Client: My target is a bacterial barrel domain of the cupin superfamily, and my binder is an antibody Fv.

Target: MNKHPDSGNLVPGVAHNMTDLVTTQPGAIVSRTLTQTPVGTLTLFAFAEGQALSEHSAPFDAFVQVLAGRAEITIGGEVVSAKAGDLVVMPADIPHAVNAATDMKMLLTMFRTQQPA

Starting design: VH: QVQLQQSGPRLVRPSQTLSLTCAISGDSDPSVFAIYSWIRQSPSRGLEWLGRTDLEVKWYNDYAVSVKSRITVNPDTSRNQFTLQLNSVTPEDTALYYCAREELDVIIRSSSGFVYWGQGTLVTVSS VL: QSALTQPASVSGSPGQSITISCTGTSSDVKNIGLVNWYQQHPDKAPKVLLYETSNRASGVSSRFSGSKSGNTASLTISGLQAEDQADYHCSSFIKGIGYVFGGGTKLTVL

Computed backbone of the complex, before any changes:
Amino acid sequence: MNKHPDSGNLVPGVAHNMTDLVTTQPGAIVSRTLTQTPVGTLTLFAFAEGQALSEHSAPFDAFVQVLAGRAEITIGGEVVSAKAGDLVVMPADIPHAVNAATDMKMLLTMFRTQQPA
Amino acid sequence: QVQLQQSGPRLVRPSQTLSLTCAISGDSDPSVFAIYSWIRQSPSRGLEWLGRTDLEVKWYNDYAVSVKSRITVNPDTSRNQFTLQLNSVTPEDTALYYCAREELDVIIRSSSGFVYWGQGTLVTVSS
Amino acid sequence: QSALTQPASVSGSPGQSITISCTGTSSDVKNIGLVNWYQQHPDKAPKVLLYETSNRASGVSSRFSGSKSGNTASLTISGLQAEDQADYHCSSFIKGIGYVFGGGTKLTVL
């Protein structure tokens, strides 16, 4: 069974408050993919305090916009602190991790970059 | 489960183009982004990654520096396959060639390593 | 010369633990990054054991574990068994270079 359409897609033409689309759960990370296309994704995350996405690497740039709370984002071994309203770029092919310093919500945007043929 | 089936010639003459095909079949998780690579193995150089591509976001190609001037990896979305073209081959290109697939979880951006491999094709470059 | 260095061979007896190292050794590999480990039996394609340094691939025994310290990753096999006799390869993606494999380690079970 494929996912219900509204689990990964927004109703067009309606304003959505992003912090309302995902709810923090105790001791967990919850995610909701808002849209996924061949050229990119938009995914919301809600972290309980102390939760983390461990170190990973991907071949695409990603952009973290903190919507609520505070995050500590490690990029190539260097820690960046981010709070609501901040944007952090996670470069392609550089290991990165995200830790929630508080209950935290963020939007992850990933674009798929074409390389010259 | 995903399966990778290789095809192509096993003997290629020096200065010609080596061409191999990897056909993809089976069920896959729609939540992953699949990345396909060519990797070769020889006694003198061990495992050597050559390049990668995908079949969704057309023309995402990345090649090893050692072969970048001679290699093309072509995705064919309509036939669910991808090809290796390596130009101007020499006996040093003699190797066991593999296609392989890695899976990126697009939500957490975690890569699985090369979780699927083709059966391998031993290609000999000689007169 | 591989930018990732592994010992050429290691050996152990059934029931023992062994460790295989993978170290970035060229000026281009100052941070080894996330390391994958592959097992390869004769005449077979490699099989992923560990990805992103310490995560076991699906179906891989908990006898296989991975860690990293500094610029060296380690694969540890505990409770060594005869079927563990194989070649073992480490790999990492190095920005600016691509995927790099170690030279491989032949494990002999005595």

What is the site like?

Consultant: It spans barrel strands and neighboring loops. Numbering sequentially along each chain, the target offers nonpolar surfaces at F45, P59 and F60, a histidine at H56, and charges at D93 and R112. All the structures and binding effects we discuss are computed predictions, not measurements.

Client: What does heavy-chain S110N do?

Consultant: It is predicted to weaken binding. This CDR-H3 serine rests against target H56. Asparagine may be too large there, but the mutant cannot be placed reliably, so its contacts are unknown.

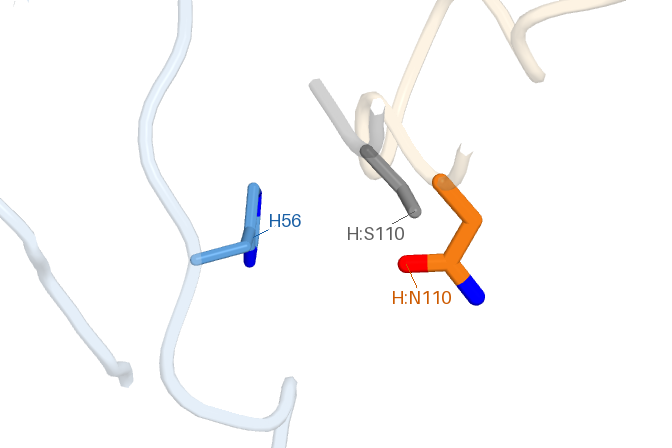
Heavy-chain S110N beside target H56, with the old side chain gray, the new one orange and target residues blue. Throughout, dashed lines are the polar contacts of just the one model drawn; only those that persist from model to model count as bonds in the text.

Client: And heavy-chain I107L, in the same loop?

Consultant: Predicted binding weakens. Isoleucine lies against target F45, while the leucine mutant has no dependable pose. The two are equally large and nonpolar, which suggests that branching matters.

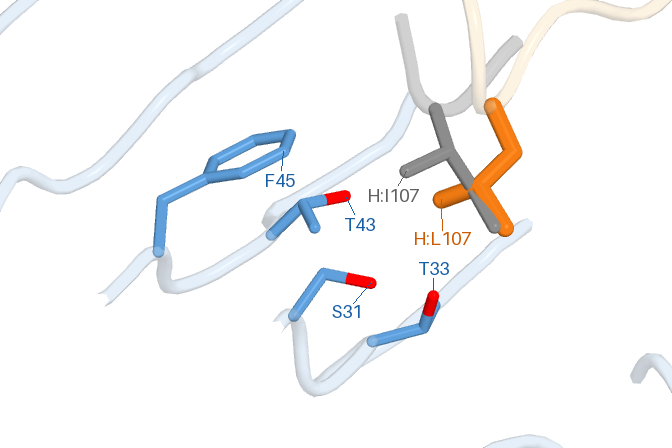
Heavy-chain I107L near target S31, T33, T43 and F45.

Client: What about heavy-chain R109E with S110I?

Consultant: The pair is predicted to weaken binding. The arginine touches target A58, A62, L108 and M110 and hydrogen-bonds to target H96 and the F60 backbone. The mutant's placement is uncertain, and I cannot separate the charge reversal from the added bulk near target H56.

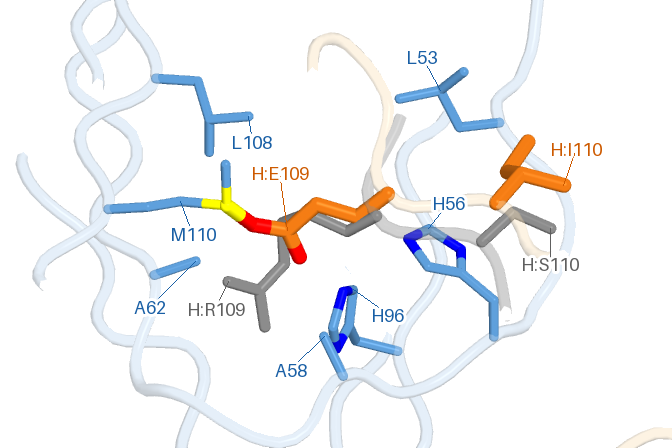
Heavy-chain R109E and S110I among target H56, A58, H96 and M110.

Client: Heavy-chain S110D with light-chain F93Y?

Consultant: Weaker binding is expected. The serine meets target H56 and the CDR-L3 phenylalanine meets target D93, but their replacements cannot be located with confidence. Either mutation could be responsible.

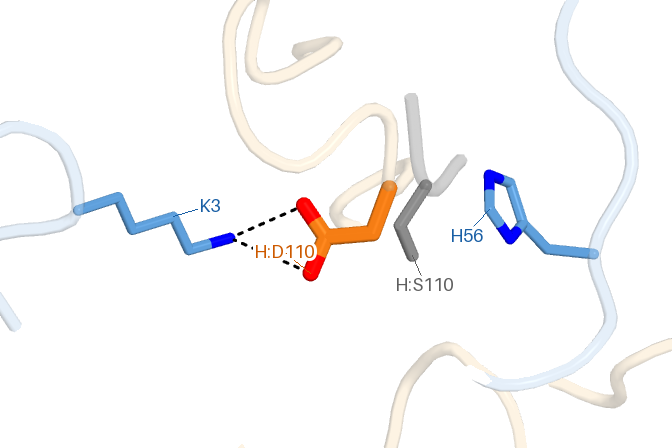
Heavy-chain S110D with target K3 and H56.

Client: Suppose heavy-chain I107L comes with I108L.

Consultant: That is predicted to weaken binding too. The isoleucines cover target F45 and L53, respectively, and no clear pose emerges for the leucines. Since I107L is unfavorable alone, this says little about I108L.

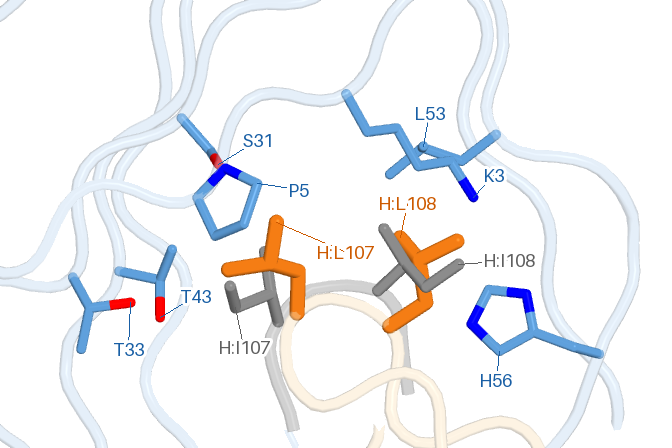
Heavy-chain I107L and I108L near target T33, T43, L53 and H56.

Client: How do heavy-chain V57Y and W59Q fare in CDR-H2?

Consultant: They weaken predicted binding. The valine sits against target P38, while the tryptophan only grazes target Q114 and Q115. One position gains a ring and the other loses its aromatic surface, but without a trustworthy pose the cause stays open.

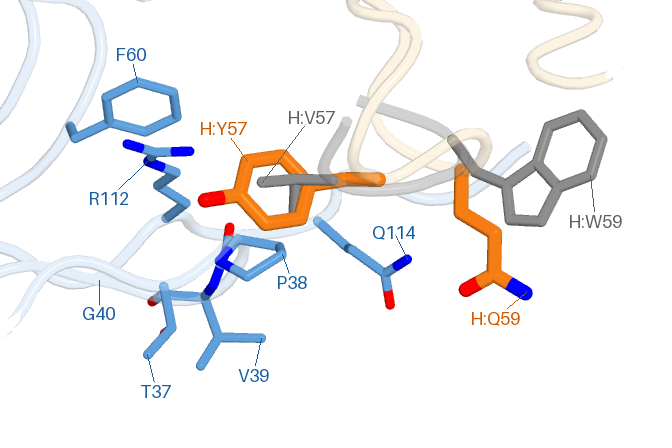
Heavy-chain V57Y and W59Q, laid onto the earlier design's pose, near target P38, F60 and Q114.

Client: Heavy-chain P30N together with light-chain F93N?

Consultant: The prediction is weaker binding. The CDR-H1 proline hardly reaches target Q36, and the phenylalanine leans on target D93. Losing loop rigidity or aromatic surface could matter, though the new contacts are unresolved.

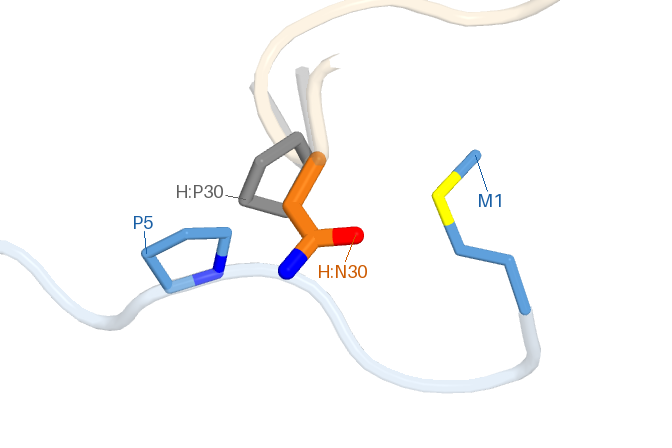
Heavy-chain P30N with target M1 and P5.

Client: What happens with light-chain K95W?

Consultant: It is predicted to weaken binding. This CDR-L3 lysine hydrogen-bonds to the target's A92 backbone and lies along its D93 and I94. A rigid indole probably cannot copy that arrangement, although the mutant's pose is uncertain.

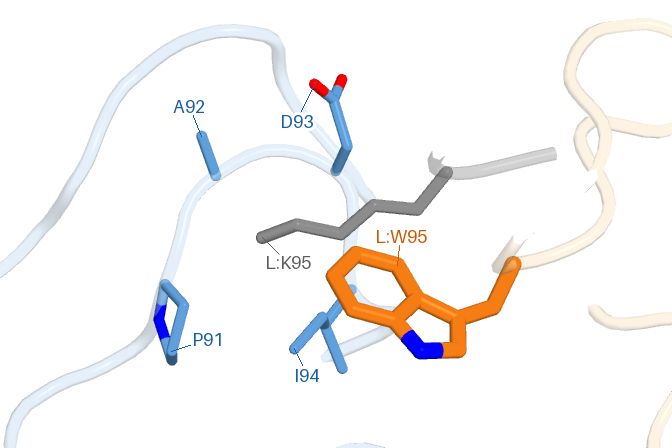
Light-chain K95W beside target P91, A92, D93 and I94.

Client: And heavy-chain I107F?

Consultant: Binding is expected to weaken, so the starting design remains the current lead. Replacing the isoleucine that meets target F45 with a ring gives no reliable pose. An aromatic neighbor does not guarantee room for stacking.

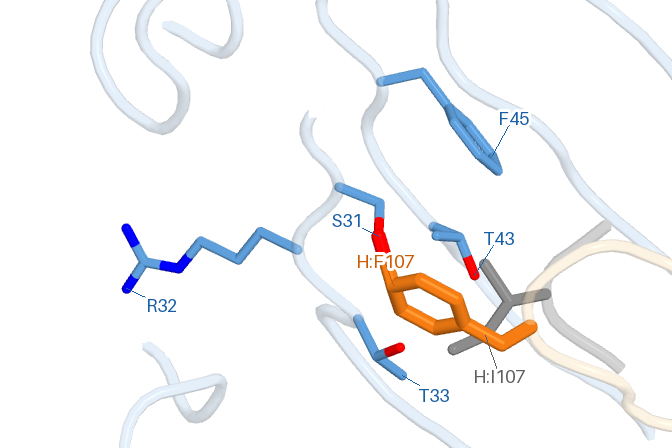
Heavy-chain I107F near target S31, T33, T43 and F45.

Client: What about heavy-chain V106K with light-chain G33Y?

Consultant: This pair is predicted to strengthen binding and becomes the current lead. In CDR-H3, valine only skims the target, whereas the longer lysine settles against target Q36. In CDR-L1, glycine scarcely reaches target P95, whereas tyrosine covers target E55, G77 and P95. Elsewhere, heavy-chain W59 takes over from Y60 against target P59. Both mutations plausibly fill empty space, but neither can take the credit alone.

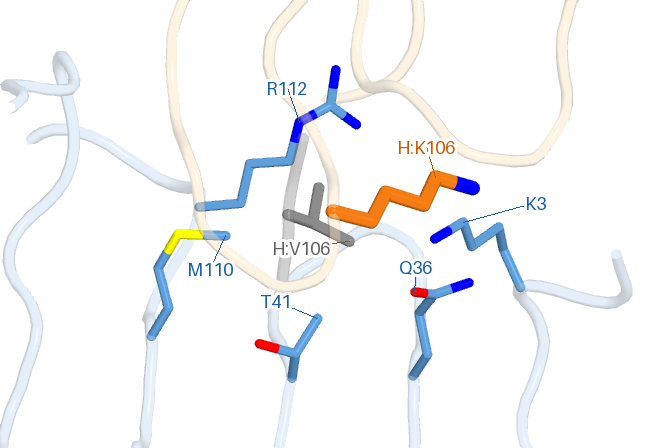
Heavy-chain V106K among target Q36, T41, M110 and R112.

Client: How does heavy-chain Y60W compare with that?

Consultant: Predicted binding strengthens, and the mutation carries forward. The CDR-H2 tyrosine lies against Q115 and P116 in the target's tail, while tryptophan reaches target P59, F60 and Q114. Its broader ring probably suits that nonpolar patch, even though heavy-chain W59 loses contact there and heavy-chain V57 leaves target P38.

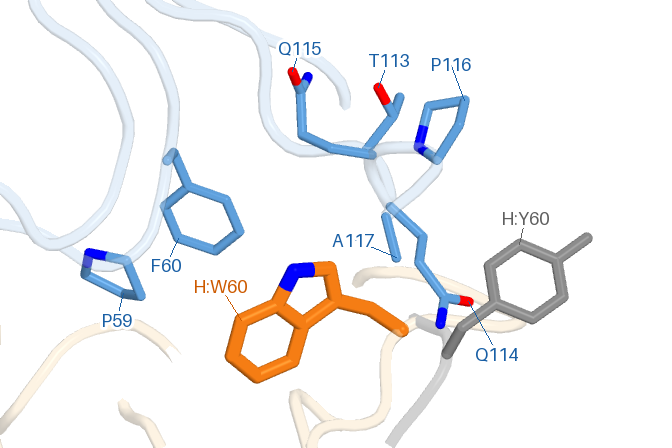
Heavy-chain Y60W with target P59, F60, Q114, Q115 and P116.

Client: And heavy-chain K106F?

Consultant: It is predicted to weaken binding, so lysine stays. Phenylalanine keeps the contact with target Q36 and adds T41, but neighbors shift: heavy-chain F33 trades target T41 for F60, and heavy-chain L104 loses target F60. A long, flexible side chain with a polar tip may suit this spot better than either valine or a ring.

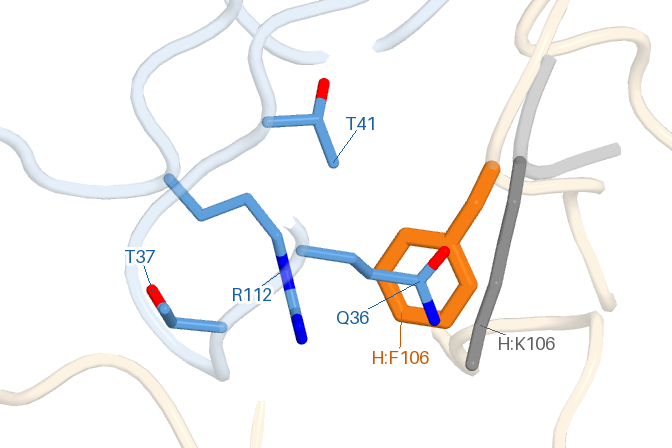
Heavy-chain K106F near target Q36, T37, T41 and R112.

Client: What does heavy-chain I35L do in CDR-H1?

Consultant: It strengthens predicted binding and joins the current lead. Local contacts do not explain this, since isoleucine presses on target P59 and F60 while leucine merely brushes target P59 and R112. The benefit may be indirect: heavy-chain E56 gains target P38 and heavy-chain V57 gains target P38 and V39, although heavy-chain F33 loses contacts.

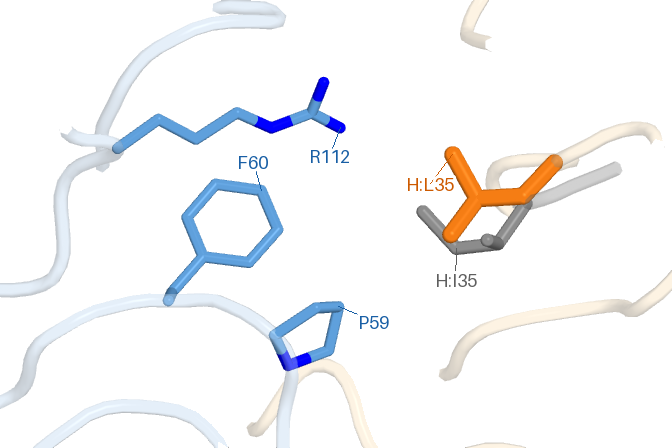
Heavy-chain I35L beside target P59, F60 and R112.

Client: Heavy-chain R109G with light-chain F93Y?

Consultant: Together they are predicted to strengthen binding, and both are kept. Going into this mutant, the arginine touches target F60 and M110 and hydrogen-bonds to the target's T37 backbone, but it also sits near the like charge of target R112. Glycine makes only faint contact and may relieve that repulsion.

The tyrosine meets target D93 just as phenylalanine does. Elsewhere, heavy-chain W60 gains a hydrogen bond to the target's T113 backbone, and heavy-chain D62 no longer sits near the like charge of target D93. Neither mutation appears alone, so the gain belongs to the pair.

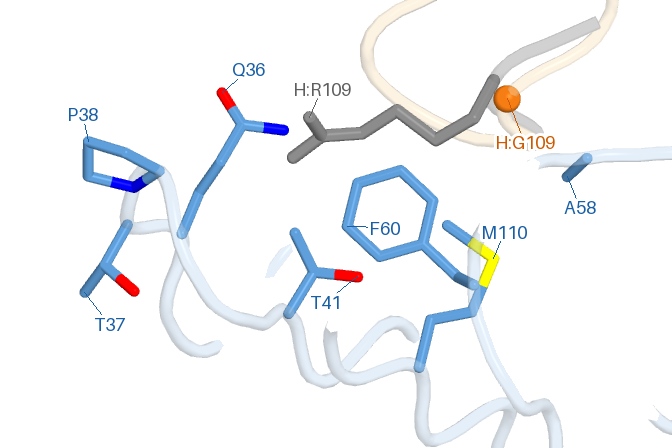
Heavy-chain R109G among target T37, A58, F60 and M110.

Client: How about heavy-chain I107V?

Consultant: Predicted binding is essentially unchanged, and the current lead keeps isoleucine. Both side chains contact target F45. Both also branch at the beta carbon, unlike leucine and phenylalanine, so that shape may be what this surface accepts.

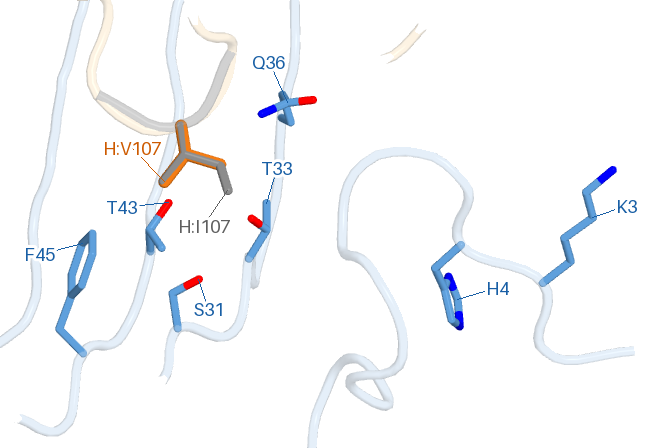
Heavy-chain I107V near target S31, T33, T43 and F45.

Client: And heavy-chain I107Y?

Consultant: This mutation is expected to weaken binding and is dropped. Tyrosine contacts target K3 and T33 instead of F45, and the heavy-chain K106 backbone loses its hydrogen bond to target Q36. The ring seems too bulky for the isoleucine's place.

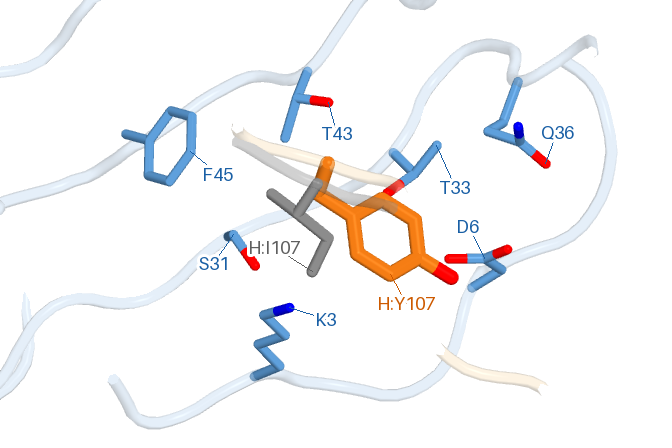
Heavy-chain I107Y with target K3, T33, Q36 and F45.

Client: What does heavy-chain R52L do?

Consultant: It is predicted to weaken binding greatly. This CDR-H2 arginine forms a salt bridge with target D93, whereas the shorter, uncharged leucine makes no lasting contact. The hydrogen bond from heavy-chain W60 to target T113 also disappears, suggesting that the bridge helps anchor the surrounding loop.

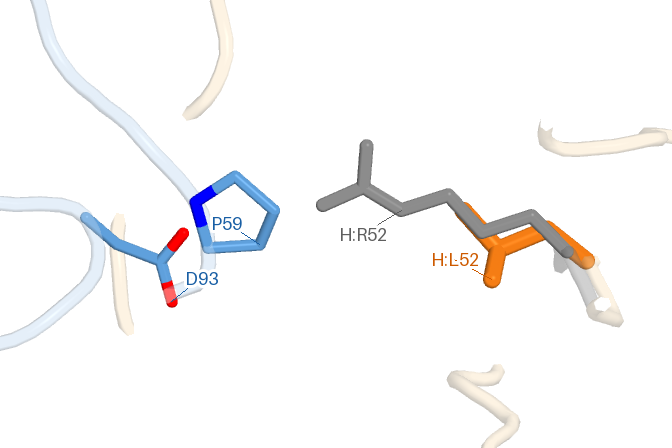
Heavy-chain R52L beside target P59 and D93.

Client: Which design comes out best overall?

Consultant: The one carrying heavy-chain I35L, Y60W, V106K and R109G with light-chain G33Y and F93Y. It is predicted to bind far more strongly than the starting design, and its interface is modelled with confidence.

Final design: VH: QVQLQQSGPRLVRPSQTLSLTCAISGDSDPSVFALYSWIRQSPSRGLEWLGRTDLEVKWWNDYAVSVKSRITVNPDTSRNQFTLQLNSVTPEDTALYYCAREELDKIIGSSSGFVYWGQGTLVTVSS VL: QSALTQPASVSGSPGQSITISCTGTSSDVKNIYLVNWYQQHPDKAPKVLLYETSNRASGVSSRFSGSKSGNTASLTISGLQAEDQADYHCSSYIKGIGYVFGGGTKLTVL

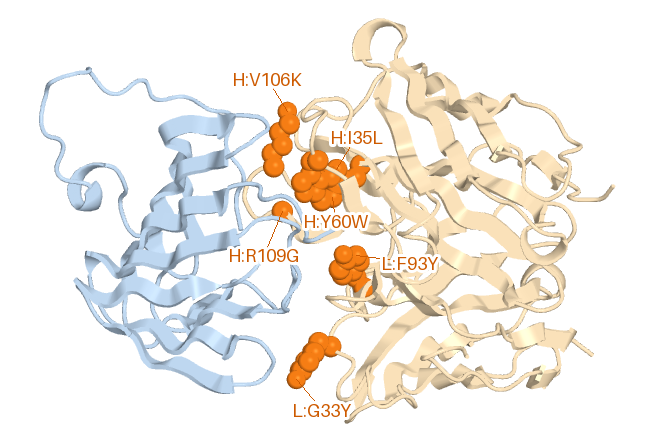
The whole final complex, with the target pale blue, the binder pale orange and side chains that differ from the start as orange spheres.

Client: So what does this target want from a binder?

Consultant: The predictions favor an arginine at heavy-chain 52 to pair with target D93, and a lysine at light-chain 95 to reach the target's A92 backbone. They favor tryptophan at heavy-chain 60 over target P59, and a beta-branched isoleucine or valine at heavy-chain 107 against target F45. Lysine suits heavy-chain 106 beside target Q36, a small serine suits heavy-chain 110 beside target H56, and leucine is preferred at heavy-chain 35 despite little direct contact.

On the evidence of paired mutations only, they also favor light-chain Y33 across target E55, G77 and P95, and heavy-chain G109 together with light-chain Y93.

They argue against leucine or rings at heavy-chain 107, phenylalanine at heavy-chain 106, tryptophan at light-chain 95, and possibly a positive charge crowding target R112. Above all, they favor keeping the salt bridge to target D93.